# Designing a minibinder against a putative c'cytochrome

The target is a putative c'cytochrome from Nitrincola.

Target sequence: MKKVALTCLTASLLFGSGMALADAAASVEYRQSVFKVVKWHMDSLGAMARGDVEFNADAAVHHARQVNAMSYMAQEGFGEGTLGGDAKPEIWSNWDQFAGGMERFQEVSGALVVAAEEGSLQALRPAVGQMGQTCRTCHDNFRN

Starting binder sequence: MTKEEMYQMIKDDAEKLLALAKEAGDEEKIKHVEEFIKRLDYDFENNPNADYEGKKDDIYFLKLLFE

Modelled complex:
């Protein structure tokens, strides 16, 4: 009885509240995954820009292109009703500002690719800094 | 490191960048660093769950505009 009731209760808890939470939870997981990929590539660019690892022009172009690719995927994870994680509700109440920030992300990461393609650390450093600043501005407005 | 130690380390770095921006007369960089410090101080006083590892990343990328 108690063991069967516990099993039924856990299954009931999963079903009873899961449909709305699963939709939001899936979107939260998606956008968090996109930003983890961004962080991975930005950390590599940062390490080269800082001089912690040897500058490699082909690697810099590769990383910049991945950041730019992710910039076109991130907004999809912020559909209505997907509040969760560290996201502020202001994303949805100030959607035009948020979407403008996503467009800025796309623009600046595109410029990061162009700078990386120049093949010099001197061109790369300020572009990586600008990308980081763009990330911070959006985070300050829309992330807890 | 404690939150207070991390805050002070990040704050010290930001104050150095502010001094550099002021020496250069670079008003846009001054604004960026002042906004960073304002948010850093606000979070230290008002947000017990602030992400200081994220603020370390933020100050690091801000430094690249000076380097």
């Amino acid at each position: 009885m108690k063991k069967v009731a516990l099993t039924c209760l856990t299954a009931s808890l999963l079903f009873g509240s899961g449909m709305a939470l699963a939709d939001a939870a899936a979107s939260v997981e998606y956008r968090q995954s996109v930003f983890k990929v961004v962080k991975w590539h930005m950390d590599s660019l940062g390490a080269m820009a800082r001089g912690d690892v040897e500058f490699n022009a082909d690697a810099a172009v590769h990383h910049a292109r991945q950041v730019n690719a992710m910039s076109y995927m991130a907004q999809e994870g912020f559909g209505e009703g997907t509040l969760g994680g560290d996201a502020k509700p202001e994303i949805w109440s100030n959607w035009d500002q948020f979407a403008g920030g996503m467009e800025r992300f796309q623009e600046v990461s595109g410029a990061l690719v162009v700078a990386a393609e120049e093949g010099s650390l001197q061109a790369l450093r300020p572009a990586v800094g600008q990308m980081g600043q763009t990330c911070r501005t959006c985070h300050d407005n829309f992330r807890n | 490191m404690t939150k207070e130690e991390m805050y002070q380390m990040i704050k010290d770095d930001a104050e150095k960048l502010l001094a550099l921006a002021k020496e250069a007369g670079d008003e846009e960089k001054i604004k960026h660093v002042e906004e960073f410090i304002k948010r850093l101080d606000y979070d230290f006083e008002n947000n017990p769950n602030a992400d200081y590892e994220g603020k370390k990343d933020d100050i690091y990328f801000l430094k690249l505009l000076f380097e």

Every structure and binding outcome here is a prediction from a modelled interface, not a measurement.

1. What does the binder replacement L64A do? Prediction: the design comes out behind the starting sequence, which remains the baseline. L64, in helix 3, rests against target A49, V128 and G129, and with alanine the binder has no reliable modelled placement. A methyl group is probably too short to cover this nonpolar patch.

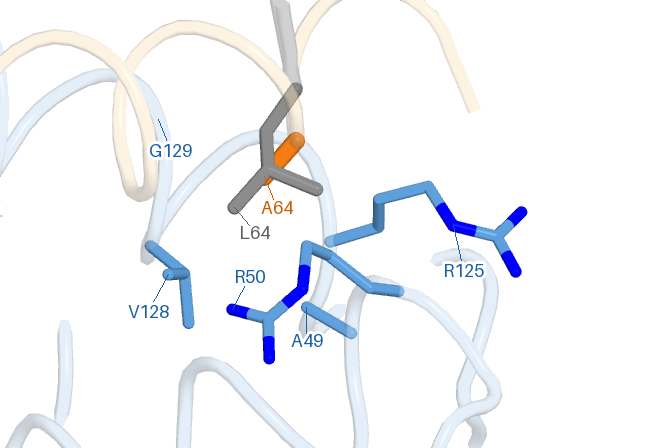
L64A near target A49, R50, R125, V128 and G129, with the old side chain gray, the new one orange and target residues blue. These views use one predicted model apiece and draw its polar contacts as dashes; only those that persist from model to model count as bonds in the text.

2. How does R39Y, in the binder's helix 2, fare? Prediction: it is expected to reduce affinity, so R39 stays. The arginine hydrogen-bonds to the backbone of target D140, although it also lies near the like charge of target K88. Tyrosine removes that possible repulsion, yet no dependable complex emerges. A stiff, neutral ring may suit this charged spot poorly.

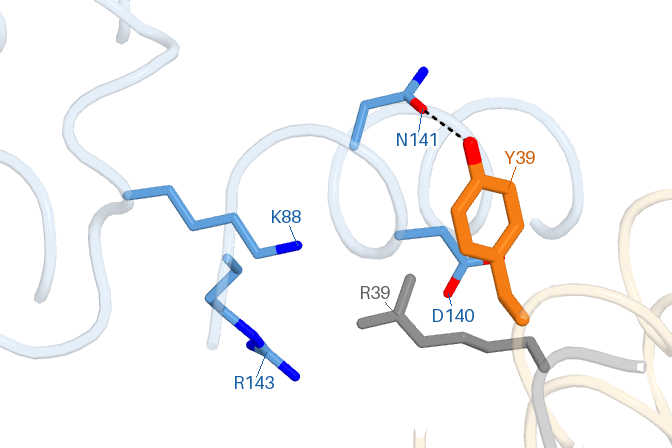
R39Y with target K88, D140, N141 and R143.

3. What follows from E67R, at the binder's C-terminus? Prediction: the modelled interaction gets weaker, and the baseline stands. E67 only grazes target R125, and the variant's position on the target is uncertain. Reversing the charge beside a target arginine could turn a mild attraction into repulsion, though so faint a contact is thin evidence.

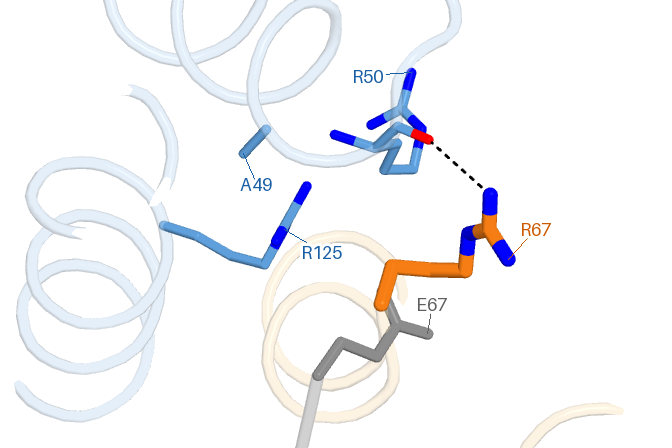
E67R with target A49, R50 and R125.

4. What happens with H32N, in the binder's helix 2? Prediction: this design comes out far ahead and becomes the baseline. H32 lies against target Q133 and hydrogen-bonds to it, whereas N32 hydrogen-bonds to both Q133 and R136 of the target. Elsewhere, binder D51 gains a salt bridge to target R143, and binder L65 reaches target P126. The compact amide, which can both donate and accept hydrogen bonds, may let the helices settle together more favorably.

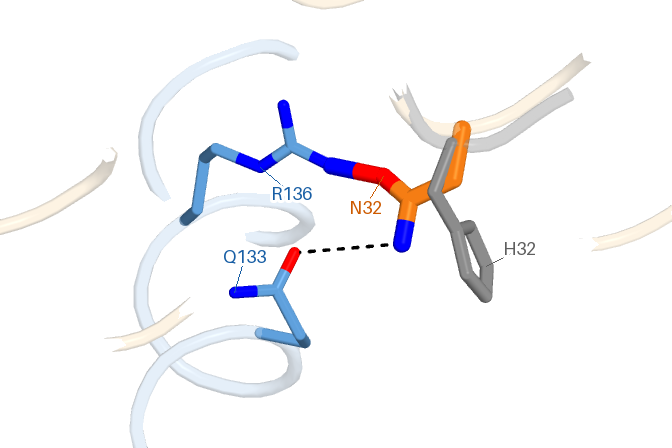
H32N with target Q133 and R136.

5. With N32 in place, what does the binder replacement L64H do? Prediction: it is expected to reduce affinity sharply and is dropped. The leucine touches target A49, R125, V128 and G129, while histidine leaves the binder without a convincing placement. Taken with L64A, this suggests that the position needs both bulk and nonpolar character.

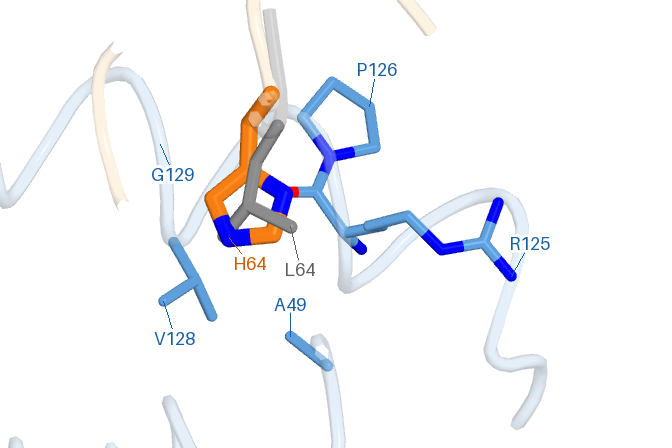
L64H, laid onto the earlier design's pose, with target A49, R125, P126, V128 and G129.

6. How does L65A, next along the binder's helix 3, compare? Prediction: the design falls far behind, and L65 is retained. The leucine spans target P126, G129, Q130 and Q133; the alanine version cannot be placed with confidence. Glycine leaves room on a helix surface for a partner's side chain, and alanine probably cannot fill the space over target G129.

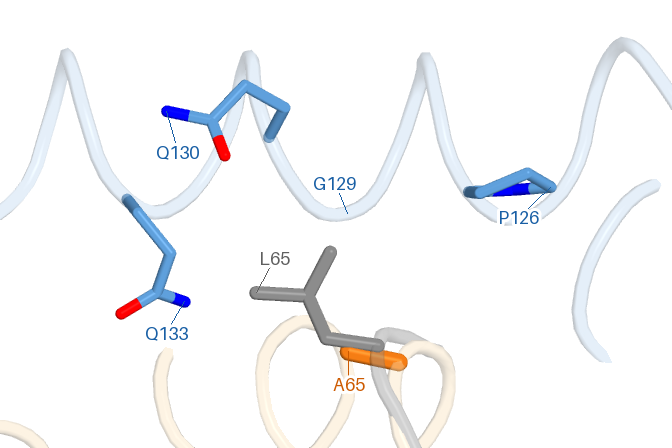
L65A, laid onto the earlier design's pose, with target P126, G129, Q130 and Q133.

7. What is the effect of D58A, in the binder's helix 3? Prediction: the modelled interaction gets much weaker, so D58 stays. Both aspartate and alanine sit against target R136, and the only contact lost is a seemingly unfavorable approach of binder D57 to target D43. These contacts do not explain the result. One possibility is that negative charge near R136 helps even without a salt bridge.

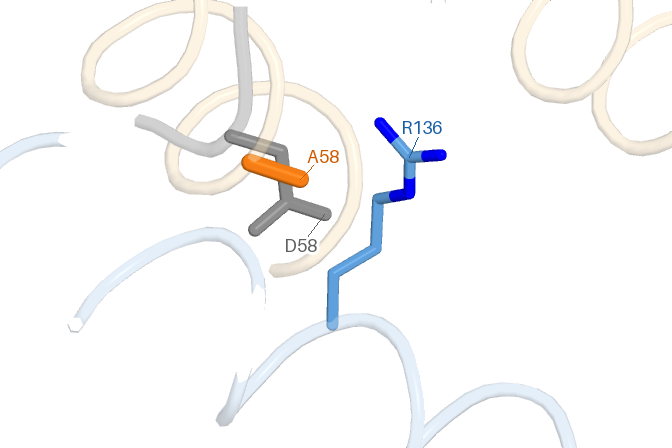
D58A with target R136.

8. What about N32R, in the binder's helix 2? Prediction: the replacement is strongly deleterious in the model, and N32 is kept. Asparagine's hydrogen bonds to target Q133 and R136 give way to an uncertain complex. Arginine is long and positive, so it may crowd the site and repel target R136.

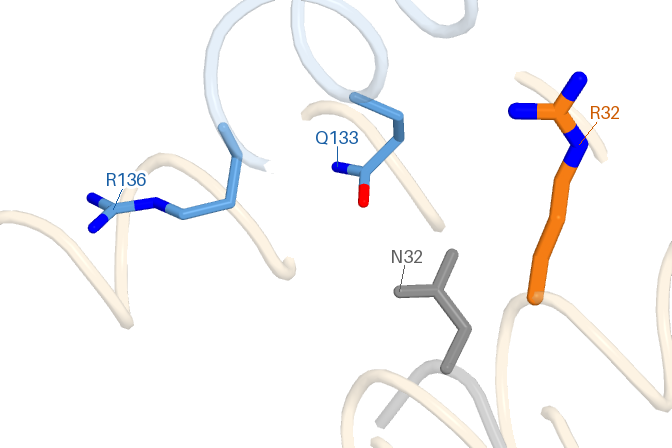
N32R with target Q133 and R136.

9. How does Y60N, in the binder's helix 3, fare? Prediction: it is expected to enhance affinity, and the baseline now carries both H32N and Y60N. Tyrosine and asparagine each lie against target R50, so the contacts offer no clear reason. The aromatic ring appears dispensable, and a smaller polar group may be easier to accommodate beside that arginine.

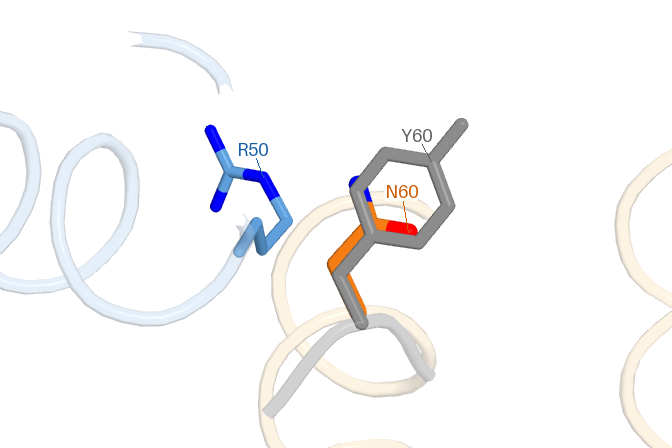
Y60N with target R50.

10. What does R39K do in the binder's helix 2? Prediction: it is about neutral, and the baseline keeps R39. Here arginine lies against target D140, forms a salt bridge with it and hydrogen-bonds to its backbone. Lysine still touches D140 and remains near target K88, but makes neither bond. Binder L62 and L65 also lose touch with target Q133. These particular contacts seem expendable, at least while a flexible, positive side chain remains.

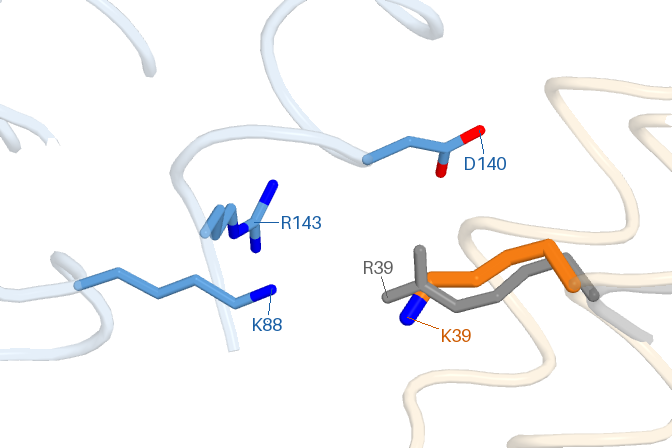
R39K with target K88, D140 and R143.

11. What follows from A19E, in the binder's helix 1? Prediction: the modelled interaction is essentially unchanged, and the replacement is not carried forward. Neither alanine nor glutamate makes a lasting contact with the target, so the added charge is probably too distant to matter.

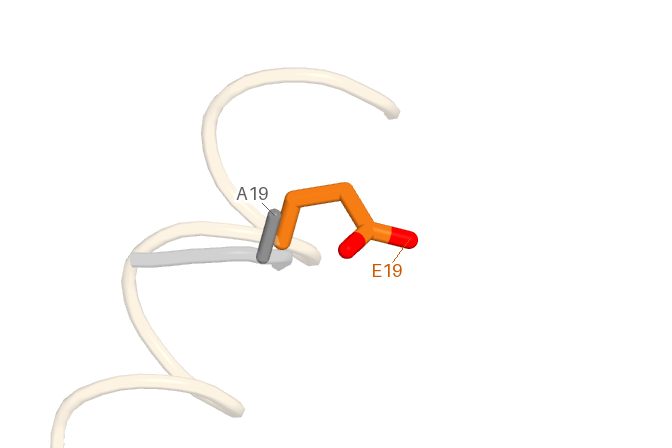
A19E, with no target residue close enough to be drawn.

12. How does A24S, also in the binder's helix 1, compare? Prediction: the design comes out roughly level, leaving the baseline as it is. Neither residue consistently touches the target, and a small added hydroxyl away from the interface appears to be tolerated.

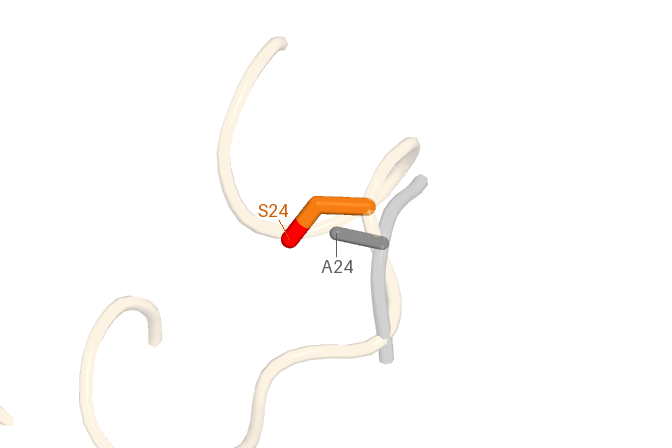
A24S, with no target residue near enough to appear.

13. What happens with L62F, in the binder's helix 3? Prediction: it is expected to reduce affinity greatly, so L62 stays. Phenylalanine touches target Q133 just as leucine does, but other contacts disappear. Binder N32 loses its hydrogen bond to target R136, binder N60 leaves target R50, and binder L65 leaves target Q133. The larger ring may act as a wedge that shifts the surrounding interface.

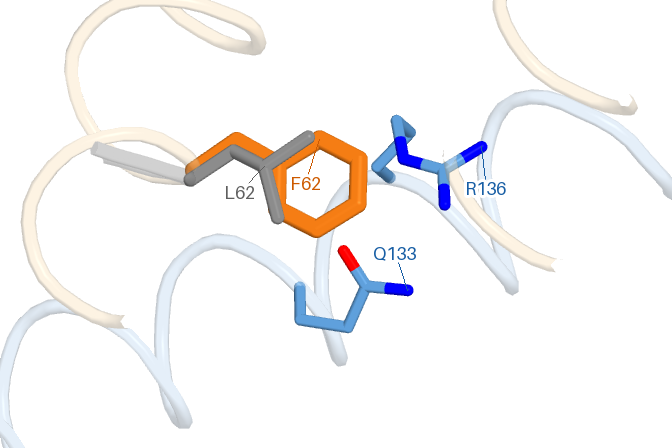
L62F with target Q133 and R136.

14. What is the effect of R39F, in the binder's helix 2? Prediction: the design lands far behind the baseline and is set aside. Phenylalanine still touches target D140 but lacks arginine's salt bridge and backbone hydrogen bond, and binder L62 and L65 part from target Q133. R39K shares those losses and is neutral, so they cannot be the whole explanation. Together with R39Y, this points to a need for positive charge or flexibility.

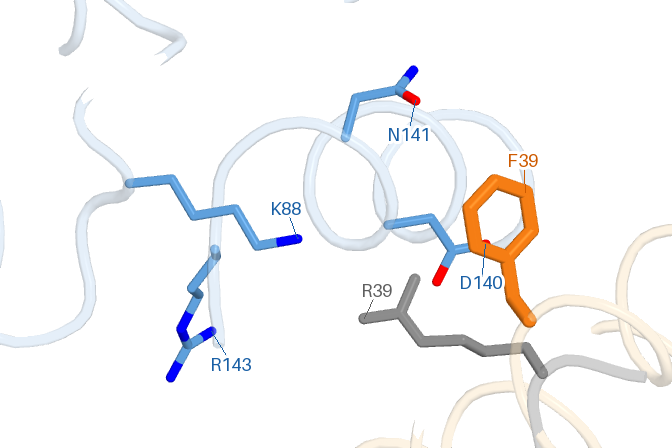
R39F with target K88, D140, N141 and R143.

15. How does L62D, in the binder's helix 3, fare? Prediction: the modelled interaction gets far weaker, and the baseline holds. Leucine rests against target Q133, whereas the aspartate variant has no trustworthy bound arrangement. Partly burying a charge may be costly, and aspartate also favors helices less. Alongside L62F, this suggests that leucine's size and nonpolar character both matter.

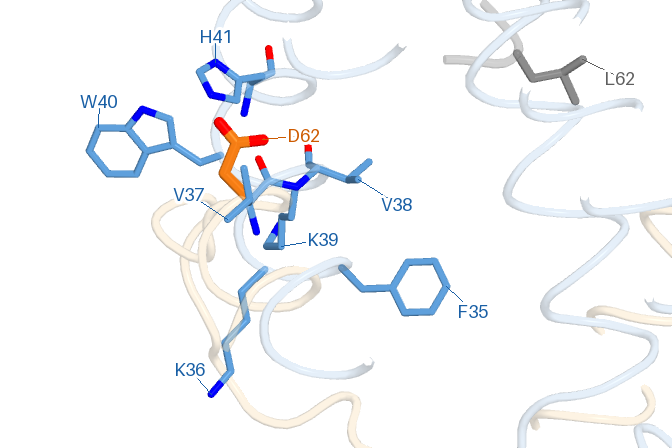
L62D, laid onto the earlier design's pose, with target F35 through H41.

16. What does D58T do in the binder's helix 3? Prediction: it is strongly deleterious in the model, so D58 remains. Aspartate lies against target R136, and with threonine the binder's placement becomes unreliable. Both threonine and alanine remove the negative charge, a plausible common cause, and threonine's branching may also strain the helix.

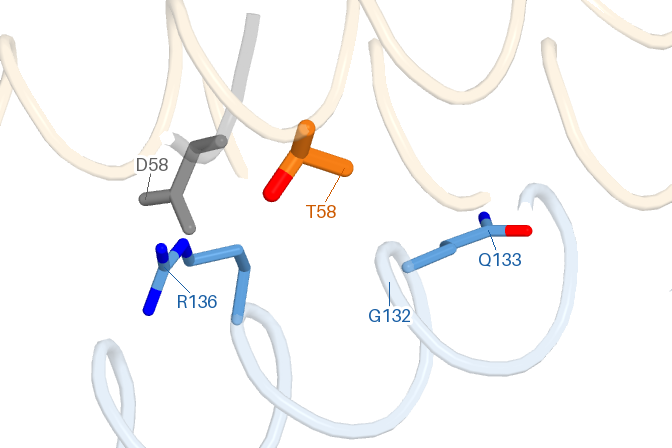
D58T with target G132, Q133 and R136.

The best design overall carries H32N and Y60N. It comes out far ahead of the start in the prediction, with a confidently modelled interface.

Final binder sequence: MTKEEMYQMIKDDAEKLLALAKEAGDEEKIKNVEEFIKRLDYDFENNPNADYEGKKDDINFLKLLFE

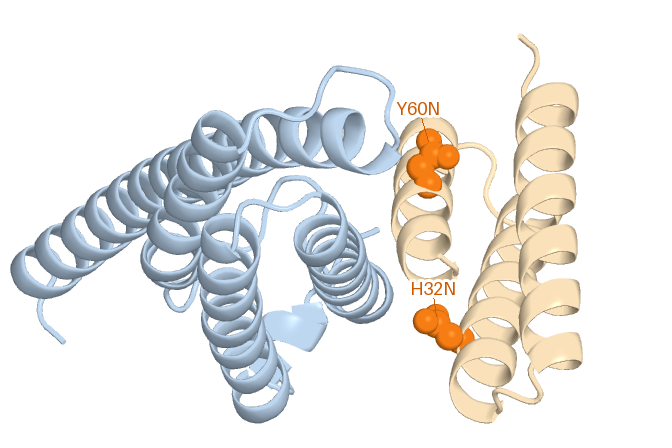
The whole final complex, with the target pale blue, the binder pale orange and the side chains changed by H32N and Y60N as orange spheres.

Against this target, the predictions favor a nonpolar face on the binder's helix 3. L64 covers the patch around target A49, V128 and G129, L65 spans the surface from target P126 to Q133, and L62 meets target Q133. Leucine comes out ahead of every smaller, polar or bulkier alternative tried at these positions. Binder F61 lies against target M42, V128 and G132, though no replacement tests it.

Around that face, the predictions favor compact polar side chains beside the target's arginines: binder N32 and the negative D58 at target R136, and binder N60 at target R50. Binder position 39 suits a flexible, positive residue, arginine or lysine, next to target D140. Binder F36 against target R136 and the salt bridge from binder D57 to target K39 persist but are untested. The modelled results argue against aromatic rings at binder position 39, arginine at 32 or 67, and removing the charge at 58, while the replacements tried in helix 1 make little difference.